A Minibinder for S100-B and Its Variants

The target is S100-B, a small calcium-binding protein, here from a fish of the group Percomorphaceae.

Its sequence is: MTMTDLETSMATIIAVFRKYSEREGDKHKLKKSELKDLLNDELPDLMGHVKDQSTLDGLMESLDTDGDAECDFQEFMTFVSMVTVCCHDFFEHEDE

The binding site is a largely helical surface where methionine, phenylalanine and leucine side chains lie among polar and acidic neighbors. A 63-residue minibinder lays two helices against it.

The starting design is: SKAMEIITTMVKKNIAFLEEVRKIARRGRKEGKSPDDVIKEIAKLYKSHLKTQRKLTKELEAQ

Here is the predicted structure of the unmutated complex.
């Protein structure tokens, strides 16, 4: 049975999260280093738009609010939603 | 129930958060802002939103 493009995309998002979260520590959460690797390796086009280190630092800080927090899957999905909206409405043009 | 009220609040705040992200993105494109500026704005908003959602999650778990 072949999944639709949307179902494939959703399964891929889940698999990408697990790929990085299962490396160390709590295997159900992304620590800061795992999240950084995920952003650089899986979102290179988005990261390519980031020219200023303070922007990267701000993005990483938003996902690690107190230095001890880890990003769970629900928080990751909120982040993915945010990035997708930004791509749709800022980076990709459409008729107004 | 109290749990349903908390869940309803969490859902409403998620919707409001994404609407603000959309507004920031659309305004940034129209005003010719750099990607850095737009990403900094939405990252700040996300940080605040995440803190609120974590607080509500703790309240929900206490039910």
């Amino acid at each position: 049975m072949t999944m639709t493009d949307l179902e494939t995309s959703m399964a891929t998002i889940i698999a990408v999260f697990r790929k990085y979260s299962e490396r160390e520590g709590d295997k159900h959460k992304l620590k800061k280093s795992e999240l950084k690797d995920l952003l650089n390796d899986e979102l290179p086009d988005l990261m390519g738009h980031v020219k200023d280190q303070s922007t990267l630092d701000g993005l990483m800080e938003s996902l690690d609010t107190d230095g001890d927090a880890e990003c769970d899957f629900q928080e990751f999905m909120t982040f993915v939603s945010m990035v997708t909206v930004c791509c749709h409405d800022f980076f990709e043009h459409e008729d107004e | 129930s109290k749990a349903m009220e908390i869940i309803t609040t969490m859902v409403k705040k998620n919707i409001a958060f994404l609407e603000e992200v959309r507004k920031i993105a659309r305004r940034g494109r129209k005003e010719g802002k750099s990607p850095d500026d737009v990403i900094k704005e939405i990252a700040k908003l996300y940080k605040s939103h995440l803190k609120t959602q974590r607080k509500l999650t703790k309240e929900l778990e206490a039910q």

All structures here are computed predictions, and all outcomes come from evaluating their interfaces rather than from measurement. Each candidate is made from, and compared with, the best design so far, called the parent.

The first candidate has glutamate in place of Asn14 and arginine in place of Thr57. Carrying these, the binder forms a predicted interaction stronger than the parent's. Neither original residue keeps steady contact with the target. Glu14, on the first helix, now rests against the target's Thr78 and hydrogen-bonds to it, while Arg57, on the second, forms salt bridges with the target's Asp72 and Glu75. The longer side chains plausibly reach partners the shorter ones cannot, though their shares of the gain are inseparable. This candidate becomes the parent.

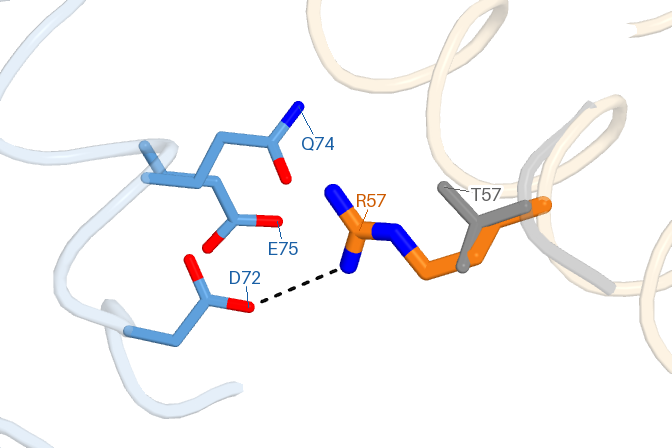
Arginine in place of Thr57 near the target's Asp72, Gln74 and Glu75, with the old side chain gray, the new one orange and target residues blue. Dashes in these pictures mark polar contacts in a single prediction; only those that persist from model to model count as bonds in the text.

Think of leucine in place of Arg29, with threonine in place of Tyr46, as a large downgrade to predicted binding. In the parent, Arg29 on the first helix lies against the target's Phe90 and His93 and hydrogen-bonds to the backbone of its Asp89. Tyr46, on the second helix, nestles among the target's Ser62, Leu63, Thr78, Phe79 and Met82 and hydrogen-bonds to the backbone of its Glu75. The variant cannot be placed reliably, but threonine seems too short to fill the tyrosine's space. The parent stays.

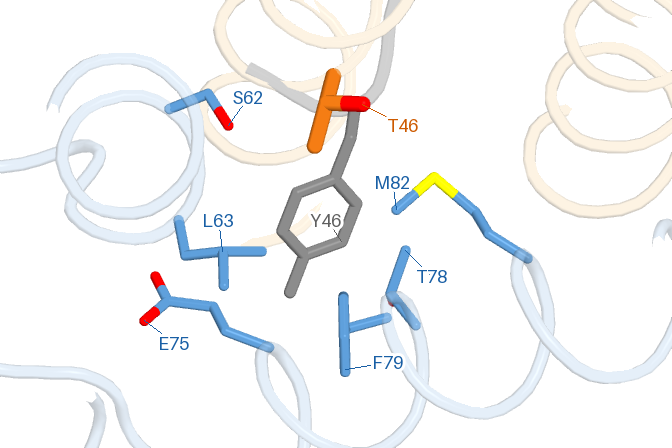
Threonine in place of Tyr46, with the target's Glu75, Phe79 and Met82.

Assuming the binder acquires histidine in place of Ile39 and asparagine in place of Tyr46, the complex is expected to be far less stable. Ile39, on the second helix, ordinarily meets the target's Thr55. The new contacts are uncertain, but both mutations exchange nonpolar surface for polar groups, which may be costly to bury. Neither is kept.

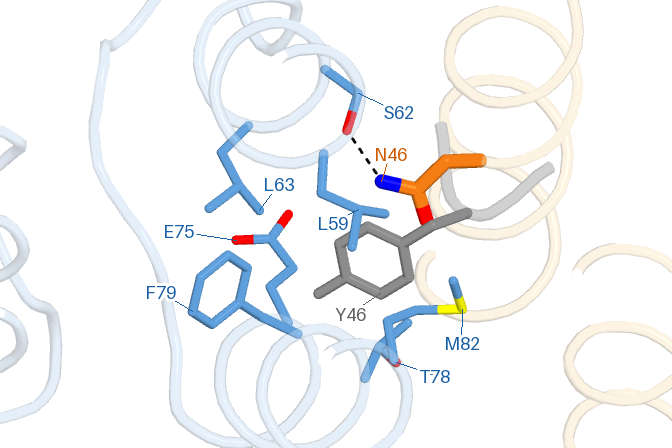
Asparagine in place of Tyr46, with the target's Leu59, Leu63, Phe79 and Met82.

Against the target, the variant with lysine in place of Arg29 and serine in place of Pro35 is predicted to perform worse than the parent. Lys29 still touches the target's Phe90, but leaves its His93 and bonds to the backbone of its Glu92 instead of Asp89. Pro35, at the start of the second helix, contacts the target's His49, Phe90 and Phe91, whereas serine retains only His49, which the binder's Ile39 now also meets. A polar serine may suit this aromatic patch poorly. The pair is dropped.

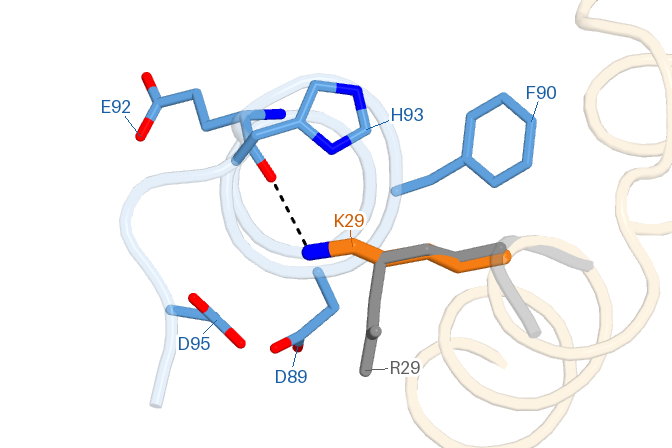
Lysine in place of Arg29, with the target's Asp89, Phe90, Glu92 and His93.

With leucine in place of both Lys40 and Tyr46, the modelled interaction loses strength against the parent. Lys40, on the second helix, makes a salt bridge with the target's Asp52 and a hydrogen bond with its Ser54, while leucine only grazes that region. The binder's Leu46 still meets the target's Ser62 and Leu63, but gives up Thr78, Phe79, Met82 and the bond to Glu75. New contacts elsewhere, including a salt bridge from the binder's Arg26 to the target's Glu96, apparently fail to compensate. The parent stands.

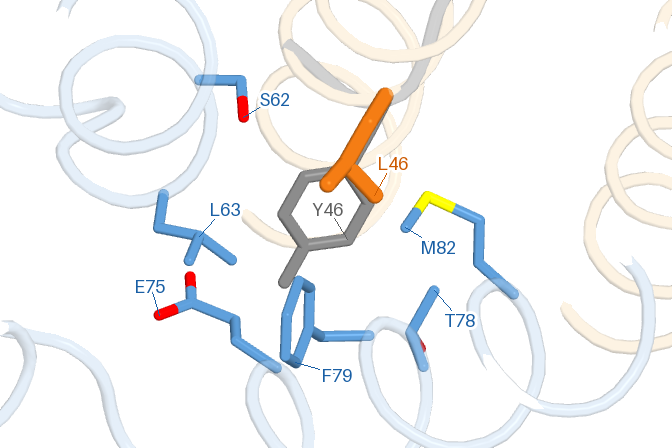
Leucine in place of Tyr46, with the target's Ser62, Leu63, Thr78 and Phe79.

With tyrosine in place of Arg22, the predicted interaction between target and binder suffers greatly. Arg22, on the first helix, only brushes the target's Val85 and Asp89, and the variant has no dependable placement. Losing a positive charge near an acidic surface may matter, but the contacts do not explain so large an effect. Arginine is retained.

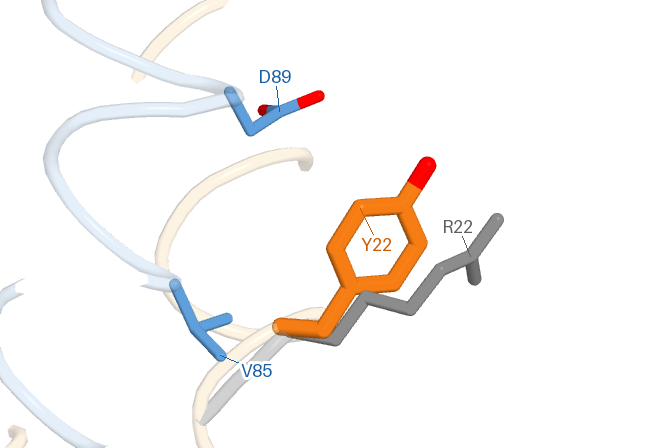
Tyrosine in place of Arg22, with the target's Val85 and Asp89.

Carrying aspartate in place of Pro35 and histidine in place of Tyr46, the binder forms a computed interaction far weaker than the parent's. Its position on the target is unresolved. Aspartate would bring a charge to the aromatic patch that proline touches, and histidine is shorter and more polar than tyrosine. Either could be responsible, and both are set aside.

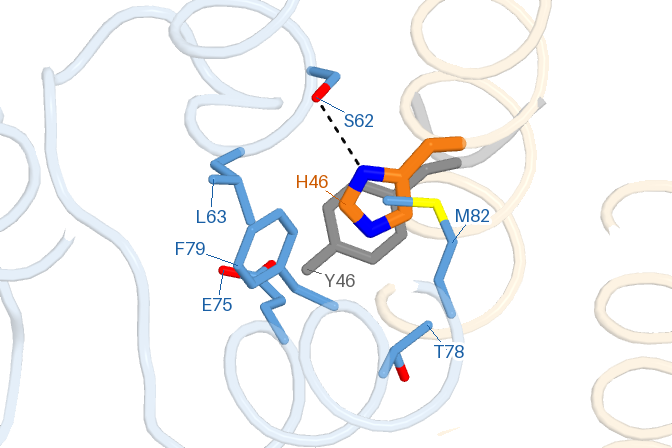
Histidine in place of Tyr46, with the target's Glu75, Thr78, Phe79 and Met82.

Think of asparagine in place of Pro35, with glutamate in place of Asp36, as a severe downgrade to expected binding. Although it lies near the like charge of the target's Asp52, the parent's Asp36 hydrogen-bonds to the target's Thr55 and to the loop backbone at its Lys51 and Asp52. No trustworthy arrangement emerges for the variant. A longer acid might upset those bonds, and asparagine might sit poorly among the aromatic rings. The parent is unchanged.

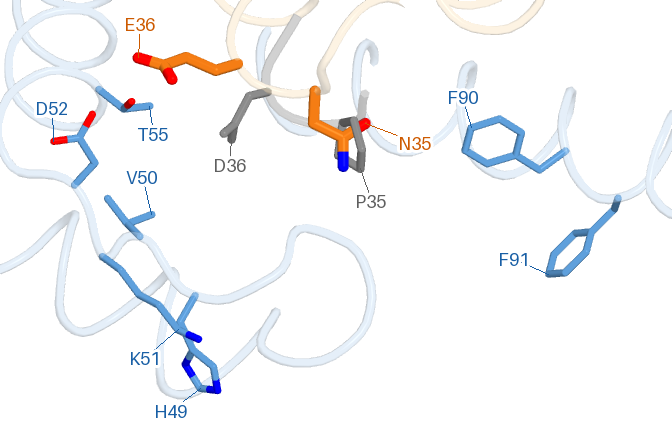
Glutamate in place of Asp36 and asparagine in place of Pro35, with the target's His49, Lys51, Asp52, Thr55 and Phe91.

Assuming the binder takes glutamate in place of Ala25 and alanine in place of Ser34, the complex is predicted to be much less stable. Ala25, on the first helix, sits against the target's Asp89, while Ser34, in the binder's loop, scarcely reaches the target's Phe90. Crowding and repulsion between the new glutamate and that aspartate are a reasonable guess, though the variant's geometry is uncertain. Neither mutation goes forward.

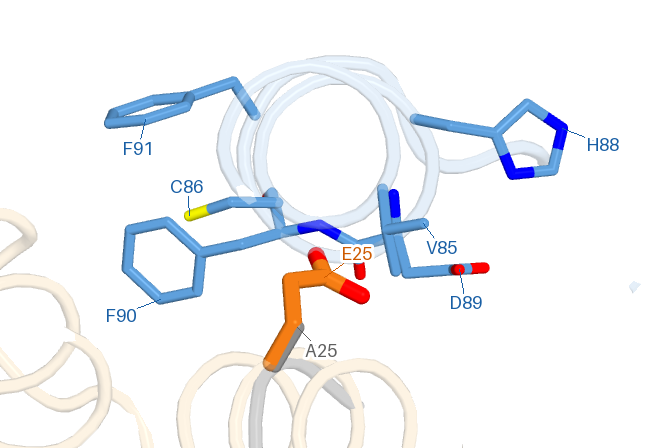
Glutamate in place of Ala25, overlaid on the parent's pose, with the target's Val85, Asp89 and Phe90.

Against the target, the candidate with aspartate in place of Ser34 and alanine in place of Leu50 performs worse than the parent in the prediction. Leu50, on the second helix, leans on the target's Glu75. Alanine would offer less surface there, and aspartate adds negative charge near an acidic target, but without a reliable model of the complex both explanations are tentative. The parent remains.

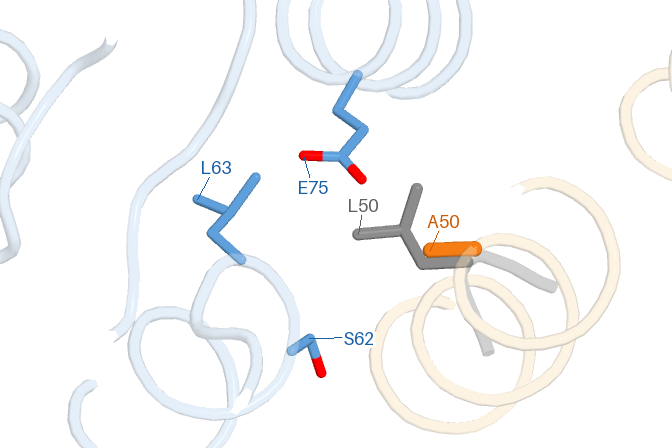
Alanine in place of Leu50, with the target's Ser62, Leu63 and Glu75.

With methionine in place of Arg29 as the only mutation, the computed interaction loses much of its strength. The variant's contacts cannot be assigned. Methionine could in principle lie against the target's Phe90, but its side chain has no charge and cannot donate a hydrogen bond, which suggests that length and nonpolar contact are insufficient here. It is not adopted.

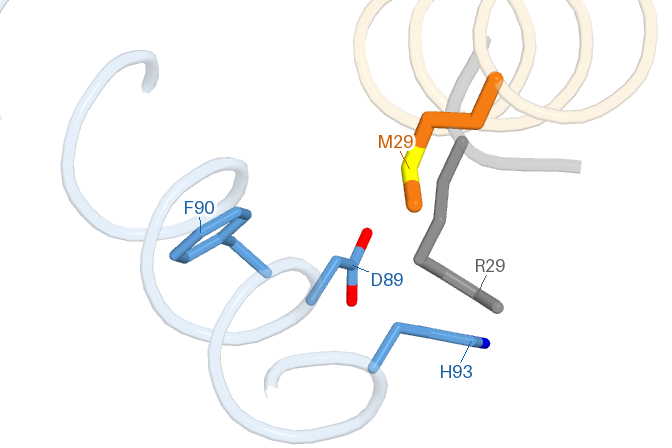
Methionine in place of Arg29, with the target's Asp89, Phe90 and His93.

With tyrosine in place of both Gly28 and Val38, the modelled interaction with the target suffers badly. Val38, on the second helix, rests against the target's Phe90, which Gly28, on the first, just skims. Two large rings may overfill the space around that phenylalanine, although the variant finds no convincing fit that would show this. Both mutations are discarded.

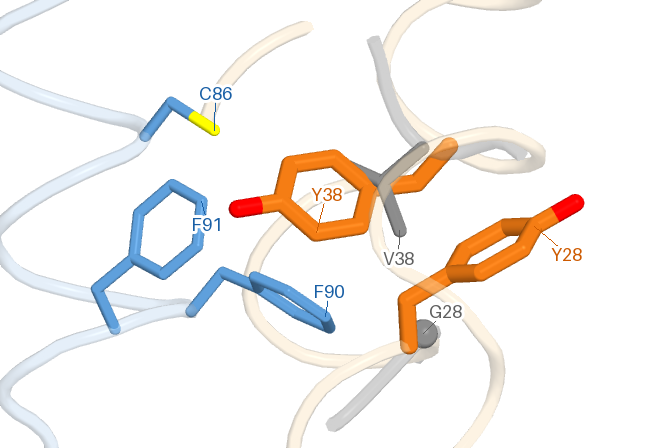
Tyrosine in place of Val38 and Gly28, overlaid on the parent's pose, with the target's Cys86, Phe90 and Phe91.

Carrying tryptophan in place of Ile42 and valine in place of Arg54, both on the second helix, the binder is predicted to hold the target far more weakly. Ile42 contacts the target's Met82 and Cys86, while Arg54 hydrogen-bonds to the target's Thr65 and forms a salt bridge with its Glu75. The new arrangement is in doubt, but tryptophan may be too bulky, and valine can supply neither polar link. The parent is kept.

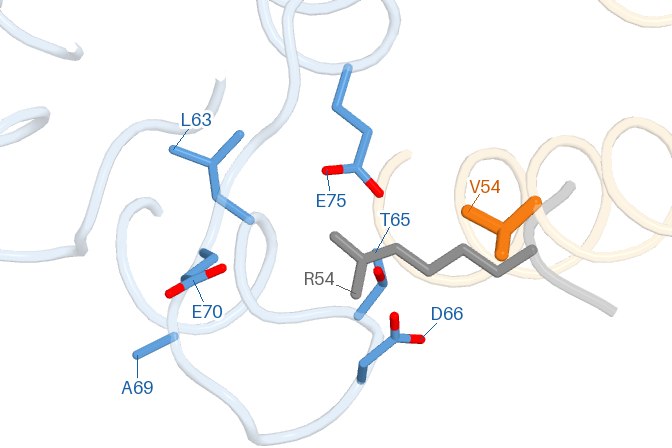
Valine in place of Arg54, with the target's Thr65, Glu70 and Glu75.

Think of tyrosine in place of Leu18, with valine in place of Ala25, as a major downgrade to computed binding. These first-helix positions face the target's Ser81 and Asp89, respectively. Both mutations add bulk and might push the helix away, though the variant is too uncertainly placed to tell. Neither is retained.

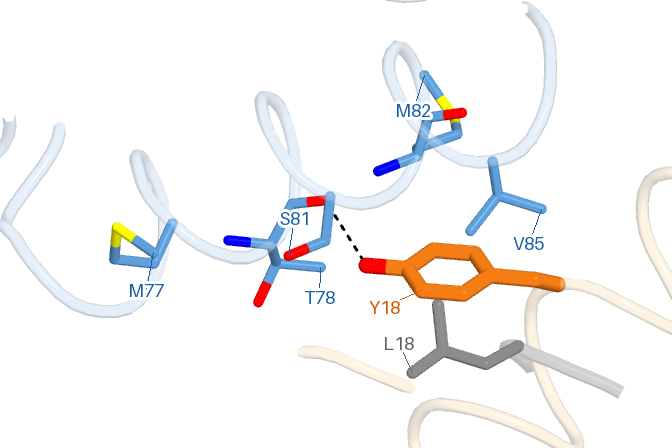
Tyrosine in place of Leu18, with the target's Thr78, Ser81 and Val85.

Assuming the binder acquires leucine in place of Ile42, the complex is expected to be more stable. Leucine meets the same target residues, Met82 and Cys86, and the binder's Arg29 even loses its bond to the backbone of the target's Asp89. The contacts therefore do not explain the gain, which may reflect a better-fitting shape or leucine's greater preference for helices. This candidate becomes the parent.

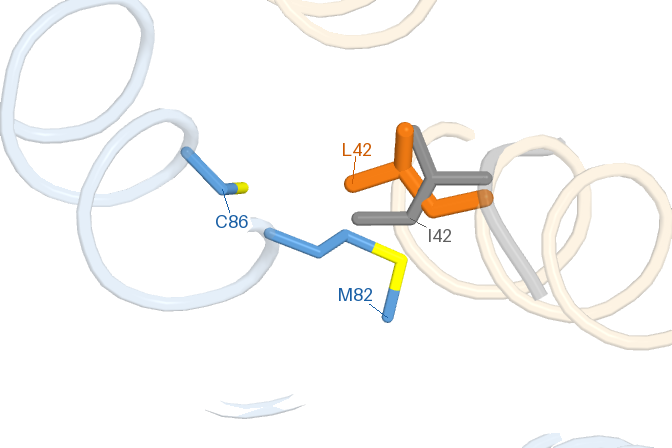
Leucine in place of Ile42, with the target's Met82 and Cys86.

Against the target, the variant with lysine in place of Arg29 and alanine in place of Pro35 is predicted to perform better than the parent. Lys29 keeps the target's Phe90, leaves its His93 and adds a hydrogen bond to its Glu92 backbone. Ala35 touches the target's His49 and Phe91, though not Phe90. Along the second helix, Ile39 gains the target's Leu59, Leu50 and Arg54 reach its Leu63, and Asp36 escapes the close like charge of its Asp52, while Tyr46 lets go of the target's Ser62 and Leu63.

The helix may be settling differently. Lysine earlier accompanied serine at position 35 in a predicted loss, so alanine may suit the aromatic patch better, but that candidate also lacked Leu42. Both mutations pass into the new parent.

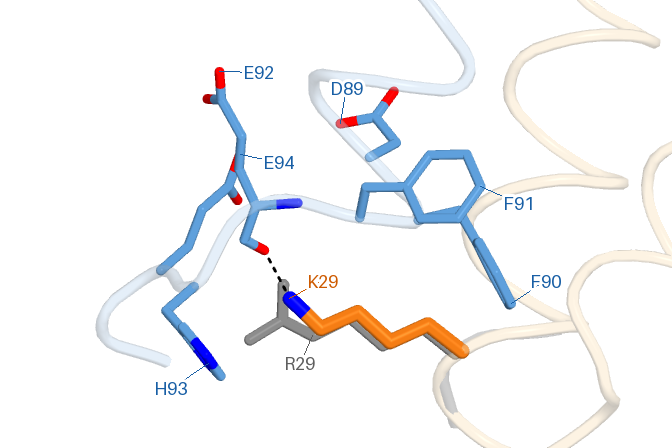
Lysine in place of Arg29, with the target's Phe90, Phe91, Glu92 and His93.

With threonine in place of Val21 and methionine in place of Lys29, the predicted interaction loses a great deal of strength. Val21, on the first helix, lies against the target's Met82 and Val85, where threonine would introduce a hydroxyl among nonpolar groups. Methionine again removes the charge and hydrogen-bond donor at position 29. No reliable structure results, and either mutation could contribute. The parent stays.

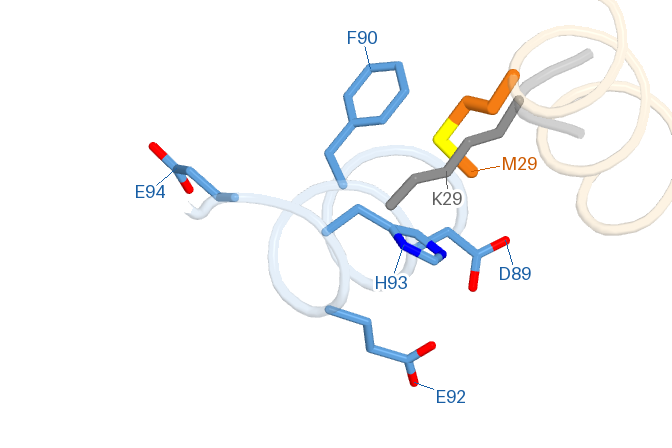
Methionine in place of Lys29, with the target's Asp89, Phe90 and Glu92.

The best design overall carries Glu14, Lys29, Ala35, Leu42 and Arg57. It is predicted to bind far better than the starting design, and its interface is modelled with confidence.

Its sequence is: SKAMEIITTMVKKEIAFLEEVRKIARRGKKEGKSADDVIKELAKLYKSHLKTQRKLRKELEAQ

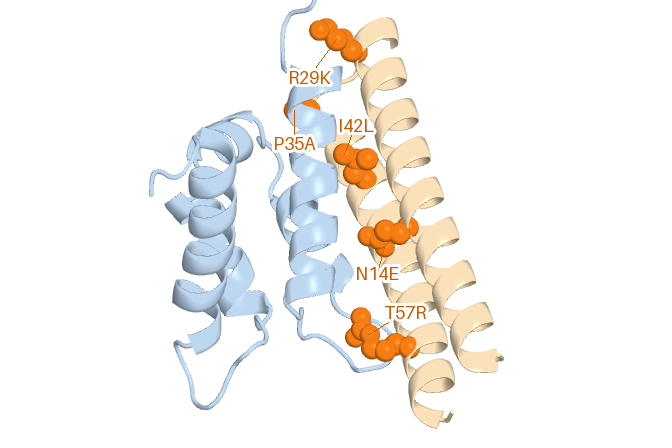
The whole final complex, with the target pale blue, the binder pale orange and the side chains that differ from the start as orange spheres.

The predictions favor a nonpolar center around the target's Met82, supplied by the binder's Phe17, Val21, Leu42 and Tyr46. Leucine is preferred to isoleucine at position 42. Tyrosine at 46 combines a broad ring with a bond to the target's backbone, and every candidate replacing it ranks lower, though always with a second mutation. Near the target's Phe90 and Phe91, the favored binder has compact residues at 25, 28, 35 and 38, and a positively charged hydrogen-bond donor at 29.

Around that center, the predictions favor basic side chains facing the target's acids: the binder's Arg26 opposite Asp89, Lys40 opposite Asp52, and Arg54 and Arg57 opposite the cluster of Asp68, Asp72 and Glu75. The binder's Glu14 and Asp36 show that acids can fit where they have hydrogen-bond partners. Tyrosine at 22 and methionine at 29 are the clearest things to avoid. Paired mutations also argue, less directly, against shrinking Tyr46, putting polar residues at 35, and adding bulk where small side chains already meet the target.